The target was the phosphatase NudJ.

Target sequence: MFKPHVTVACVVQAEGHFLVVEEEINHRRLWNQPAGHLEADETLIQAAQRELFEETGIRATPQSFLQLHQWIAPDNTPFLRFCFTLDLPERLPTTPHDSDIACCHWLKPEVILQADCLRSPLVAASLVCYQRGQRYPLSLLEAFNWPFPDPA

Starting binder: SEEEAEARRESLIARLQAAIDEYRETGDPIDYNRLLNLALNLHVYGESYAEIREIIRSYYRRKGYDIDEAERIIDGALRQIAALLGEEYDEDFR

In silico complex, binder last:
Amino acid sequence: MFKPHVTVACVVQAEGHFLVVEEEINHRRLWNQPAGHLEADETLIQAAQRELFEETGIRATPQSFLQLHQWIAPDNTPFLRFCFTLDLPERLPTTPHDSDIACCHWLKPEVILQADCLRSPLVAASLVCYQRGQRYPLSLLEAFNWPFPDPA
Amino acid sequence: SEEEAEARRESLIARLQAAIDEYRETGDPIDYNRLLNLALNLHVYGESYAEIREIIRSYYRRKGYDIDEAERIIDGALRQIAALLGEEYDEDFR
């Protein structure tokens, strides 16, 4: 049975800066949007809220859906990555709660796009989609309330 | 400025060439992702897919590397970049 990894991510913007998380993988420091796997008994939006808090300490609800990327990583791992957007009025302080996250950065898009430490091409592609103004309503991602738990 | 844009282009090309060498040595998926990110950045900053293809081919020729390997990397990488950006990739552009 084919079972792709289902992940969520969020392009978080404030004051013309974008939030990246810095994670250590195989002795390399790599940048990504706040992101992680969908877990059991949650919706995609709930997963995005959870990962945002776990990796950055920010409690917020994504405002729109940006892009679904169907991606096969170079090691042949299949992914479905649901990327959301969140615009905040100001750059909030960050406190990662996940031990795999070394720190967070608020960066100008030029700095992110020119970095050679991006976790994957999905990081830059998602930022480009955001800059092009791509937004879809969250209602595109209908979820039935049964048996999902209520969001916290 | 034009000077900043040309410096950026030259830097991205040099970094792409270095990423090719690293991936050839290691075969590590993370090194392949860095190669992809650099090619994507060249495209975002104005290089066409045909121009990126020629940058890679020229490097392989200059280094004496296997050109069939260059073609596999080019085809795989540029298809993935086009898909990520919702753009079409014309494989007849050789």

All structures and binding outcomes here are computed predictions, with no affinity measurements behind them.

The first variant, P29N/Y45N/E87K, altered both ends of the binder's helix 2 and a loop. Binder Pro29 had rested against target Pro74 and Asp75, Tyr45 against target Gln114, and Glu87 had formed a salt bridge with target Arg132. Bearing these replacements, the binder was predicted to bind much less strongly. It could not be placed reliably on the target. Losing the rings and putting a positive charge near an arginine could each have hurt, but their effects were not separated.

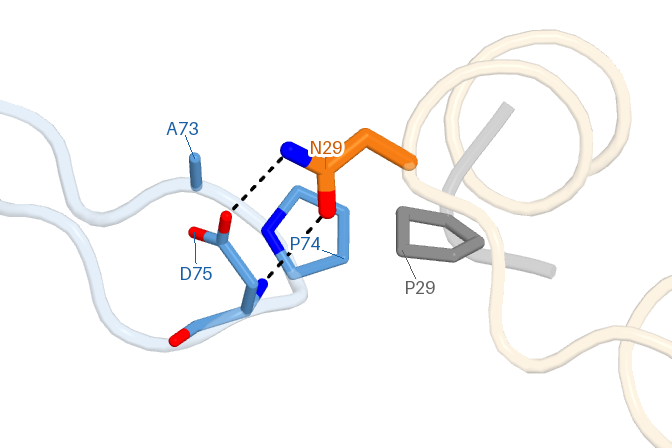
P29N beside target Ala73, Pro74 and Asp75, with the old side chain gray, the new one orange and target residues blue. Throughout, dashed lines are the polar contacts of just the one model drawn; the text follows the consensus of the predictions, so the two can differ.

N37M replaced a helix 2 asparagine that hydrogen-bonded to the backbone of target Leu118 and lay against target Pro121. According to the prediction, this variant bound worse than the running best, still the starting design. Its position on the target was uncertain. Methionine lacks an amide, so it probably left the target's backbone without a polar partner.

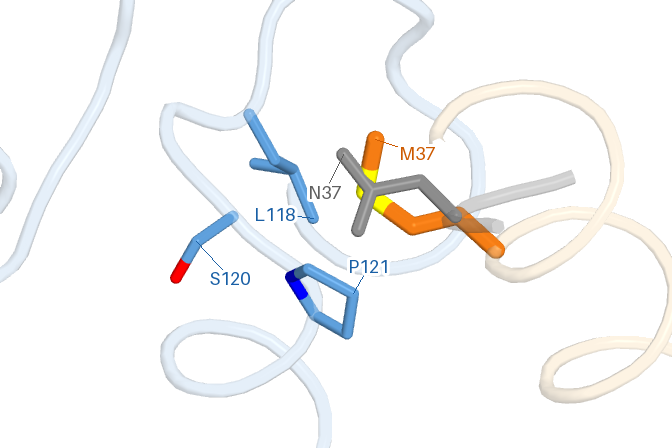
N37M with target Leu118, Ser120 and Pro121.

D31K reversed the charge of a helix 2 aspartate that formed a salt bridge with target Arg28. The variant was expected to keep roughly the affinity of the running best and was not adopted. Lys31 found no lasting partner, and binder Pro29, Asn33 and Leu85 lost contacts with target Asp75, Pro74 and Arg132, respectively. The salt bridge may have been worth little, as is common where water competes for the charges.

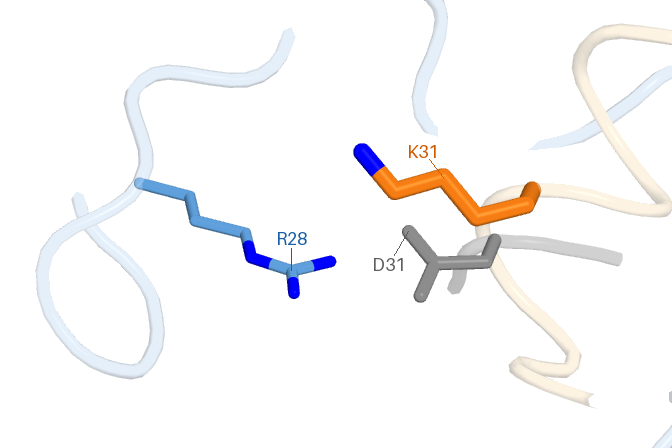
D31K with target Arg28.

L40M changed a helix 2 leucine that only grazed target Pro121, Ala124 and Ala125. Where this replacement was made, predicted affinity was about the same, and the starting design stayed. Met40 settled against target Ala124, while binder Leu36 and Leu84 lost touch with target Trp71. The gain and losses may have offset each other.

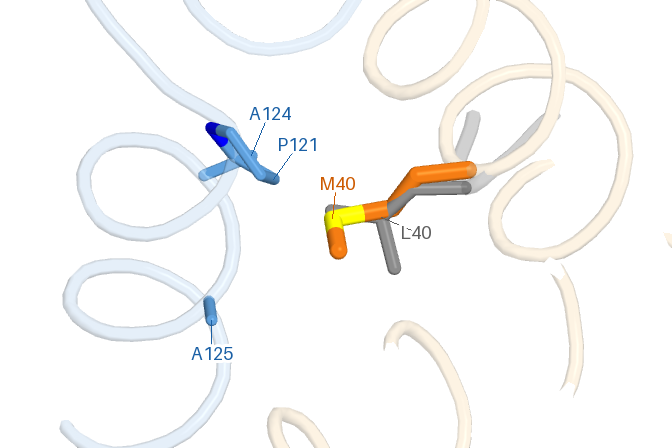
L40M with target Pro121, Ala124 and Ala125.

E22L/L36F/V44I came next. Binder Glu22, in helix 1, had no regular target contact; in helix 2, Leu36 touched target Trp71 and Pro121, and Val44 touched target Val128. The modeled complex suggested that the combination loosened binding relative to the running best. No dependable binding arrangement emerged. A rigid phenyl ring may have crowded the space beside Trp71, although L36F was not tested alone.

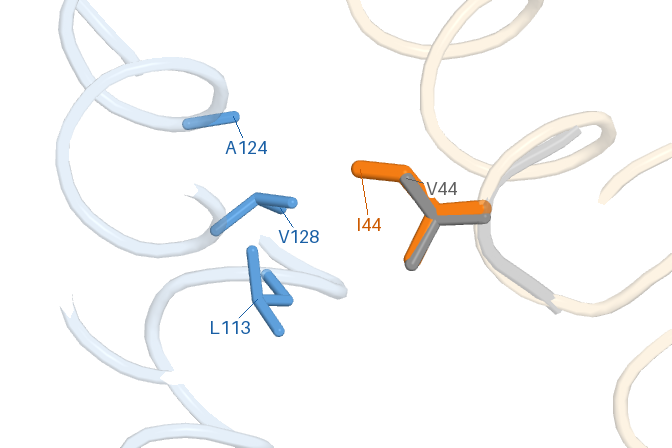
V44I with target Leu113, Ala124 and Val128.

R8Y/R15H/N37L replaced two helix 1 arginines along with Asn37. Binder Arg8 had leaned on target Gln114, Arg15 had hydrogen-bonded to that residue's backbone, and Asn37 to the backbone of target Leu118. With these replacements, the binder was predicted to bind far less strongly. The model could not settle on a complex. As with N37M, removing the amide was a plausible cause, perhaps compounded by losing the arginines' reach and charge.

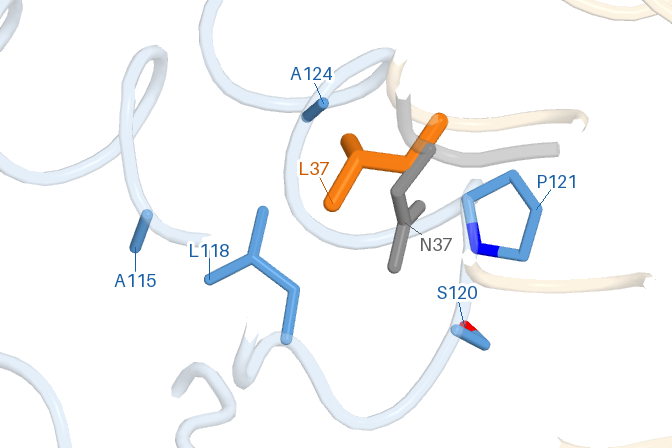
N37L with target Ala115, Leu118, Ser120, Pro121 and Ala124.

N41Q lengthened a helix 2 side chain that touched target Leu113 and hydrogen-bonded to its backbone. By the prediction, this variant bound far better than the running best, and it took over that role. Gln41 lay against target Leu113 and Gln114 and hydrogen-bonded to the backbone of target Ala115. The extra methylene probably carried the amide to a better position at the end of the target's helix while adding some packing surface.

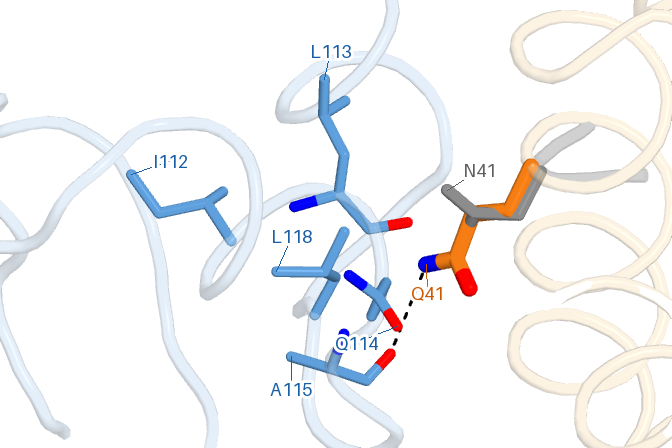
N41Q with target Ile112, Leu113, Gln114, Ala115 and Leu118.

Y45S, made on the Gln41 design, removed a helix 2 ring that now covered target Leu113 and Gln114. The variant was expected to lose affinity and was set aside. Ser45 made no sustained contact, binder Gln41 lost its packing with target Gln114, and binder Asp31 lost its salt bridge. New contacts from binder Leu12 to target Gln114 and binder Arg15 to target Asp116 evidently did not compensate. Serine was probably too small to cover this patch, consistent with the earlier variant containing Y45N.

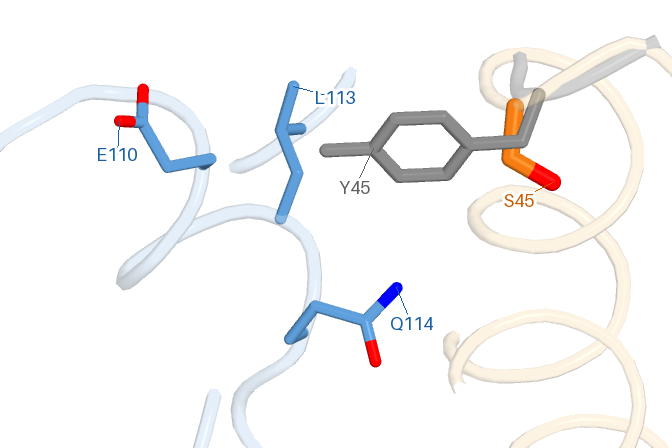
Y45S with target Glu110, Leu113 and Gln114.

I30L/Y45F made two conservative replacements in helix 2, where Ile30 touched target Arg28 and Tyr45 touched target Leu113 and Gln114. With both in place, predicted affinity climbed, and the pair was carried forward. Each new residue kept its predecessor's partners. Binder Asp28 also gained a salt bridge with target Arg28, and binder Gln41 a hydrogen bond to the backbone of target Leu113. Position 45 thus seemed to need the ring rather than the hydroxyl, though the gain could not be assigned to either replacement.

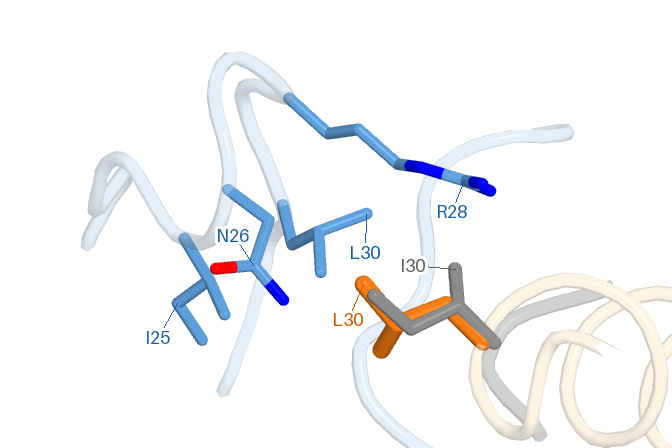
I30L with target Ile25, Asn26, Arg28 and Leu30.

L38N put an amide in place of a helix 2 leucine that only brushed target Asp116. The modeled complex suggested tighter binding, and this variant became the running best. Asn38 hydrogen-bonded to Asp116. Binder Arg15 gained a hydrogen bond to the backbone of target Ala115, and binder Asn33 and Arg34 gained contacts with target Ser120 and Asp116, respectively, although Gln41 drew away from target Gln114. A hydrogen-bond donor likely suited the carboxylate better than a hydrocarbon had.

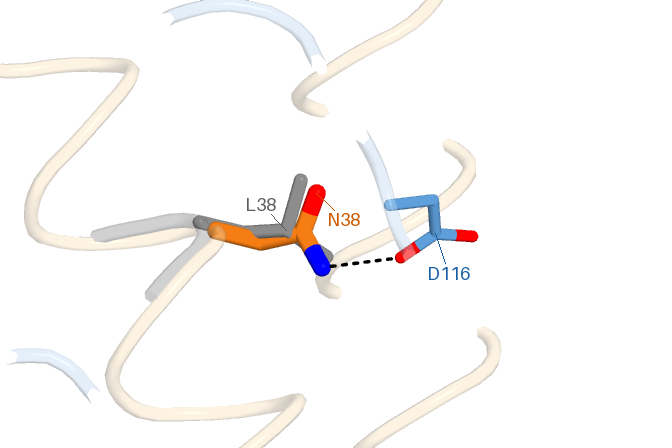
L38N with target Asp116.

L12F/Y59I/D75E changed binder residues in helices 1, 3 and 4, none of which had a persistent target contact. Bearing this set, the binder was predicted to bind more strongly, and all three replacements were kept. Phe12 reached target Gln114, and binder Leu30 picked up a contact with target Leu30, while Ile59 and Glu75 stayed clear of the target. The larger ring at position 12 offered the most direct explanation, but the other two could have acted through the binder's fold.

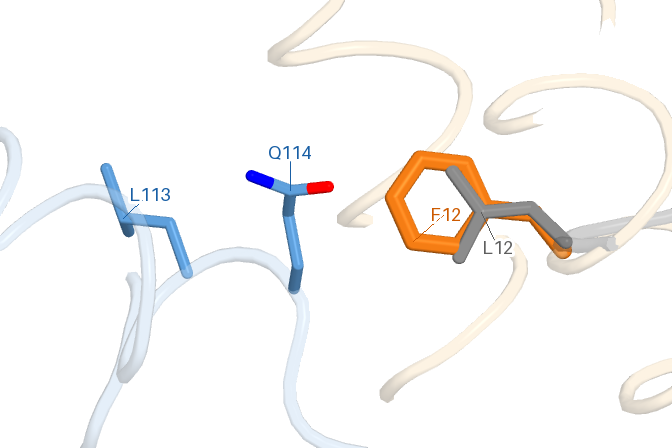
L12F with target Leu113 and Gln114.

V44I/I73L enlarged the binder valine touching target Val128 and reshaped a helix 4 residue away from the interface. According to the prediction, it bound much like the running best, which remained in place. Ile44 still met Val128, and Leu73 engaged nothing on the target. The added methyl group seemed tolerated, making V44I a less likely cause of the predicted loss with E22L/L36F/V44I.

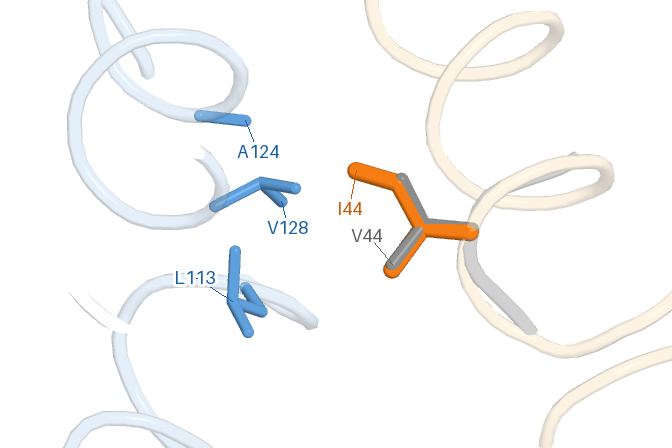
V44I with target Leu113, Ala124 and Val128.

Q17S/V44I paired the same replacement next to target Val128 with the shortening of a helix 1 glutamine that had no stable target contact. This variant was expected to keep about the affinity of the running best and was not retained. Ser17 stayed out of the interface, and Ile44 found no partner beyond Val128, which probably explained the lack of change.

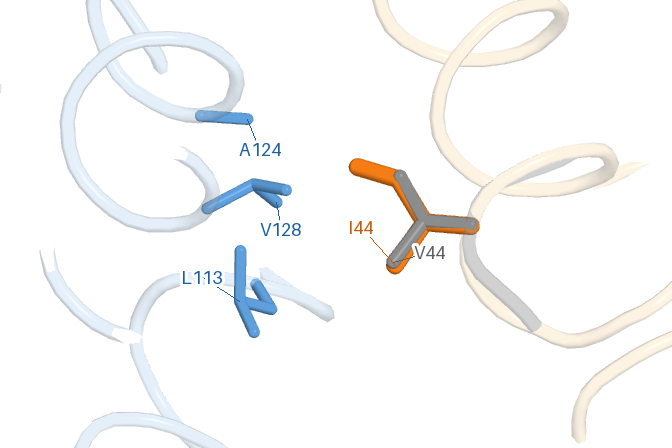
V44I, here from Q17S/V44I, near target Leu113, Ala124 and Val128.

L35V/R79T shortened binder side chains in helices 2 and 4, neither in regular contact with the target. Predicted affinity was essentially preserved, and the running best stood. Neither new residue reached the target. Binder Leu84 lost its contact with target Trp71, apparently at little cost.

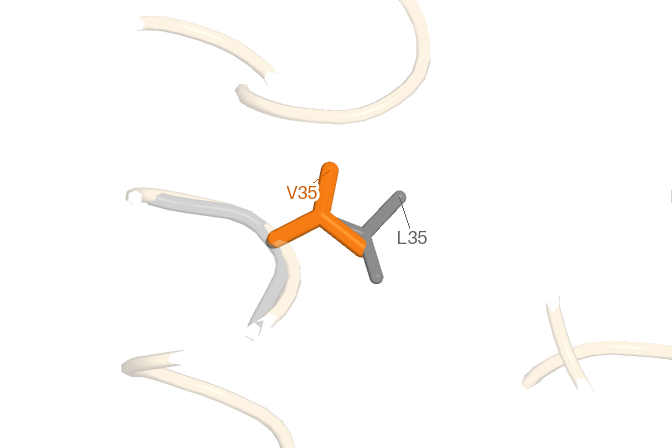
L35V, with no target residue near enough to be drawn.

L35V/V44I/R53H combined replacements at Leu35 and at Arg53 in helix 3, both off the interface, with that of the valine against target Val128. The modeled complex suggested no appreciable change in binding, so the variant was not taken up. Ile44 kept its partner, Val35 and His53 had none, and binder Leu84 again parted from target Trp71. The replacements seemed to offer the target nothing new.

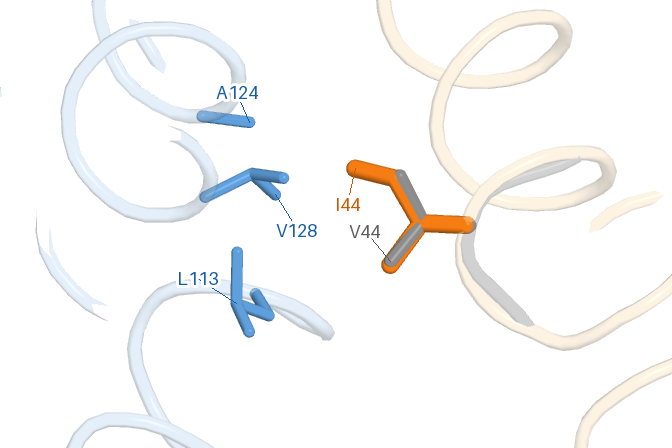
V44I, here from L35V/V44I/R53H, beside target Leu113, Ala124 and Val128.

The best design overall carried L12F/I30L/L38N/N41Q/Y45F/Y59I/D75E. It was predicted to bind far better than the starting design, with a confidently modeled interface.

Final binder: SEEEAEARRESFIARLQAAIDEYRETGDPLDYNRLLNNALQLHVFGESYAEIREIIRSIYRRKGYDIDEAERIIEGALRQIAALLGEEYDEDFR

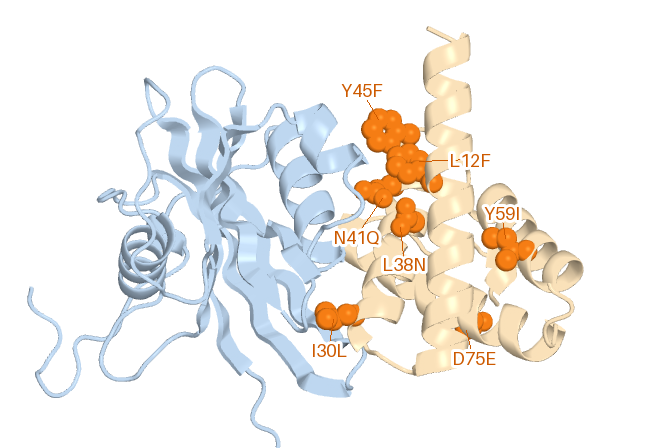
The final complex, with the target pale blue, the binder pale orange and side chains that differ from the start shown as orange spheres.

Taken together, the predictions favored a binder whose helix 2 offered polar side chains to the target stretch from Leu113 to Arg119. The clearest preferences, each tested alone, were glutamine at binder position 41 for the Leu113 and Ala115 backbone, asparagine at 37 for the Leu118 backbone, and asparagine at 38 for Asp116. Binder Arg15 and Arg34 also formed salt bridges with that aspartate in the final model. An aromatic ring at 45 suited target Leu113 and Gln114, and phenylalanine at 12 may have helped beside Gln114.

Nonpolar binder residues supplied much of the rest: Pro29 and Tyr32 at target Pro74, Leu30 at target Arg28 and Leu30, Leu36 and Leu84 at target Trp71 and Pro121, and Leu85 and either valine or isoleucine at 44 at target Val128. The predictions argued against hydrophobic replacements at 37, small polar residues at 45 and a return to leucine at 38. Phenylalanine at 36, lysine at 87 and replacements of Arg8, Arg15 or Pro29 called for caution, though they were tested only in combinations. The charge at 31 appeared to matter little, and most replacements away from the interface brought no predicted benefit.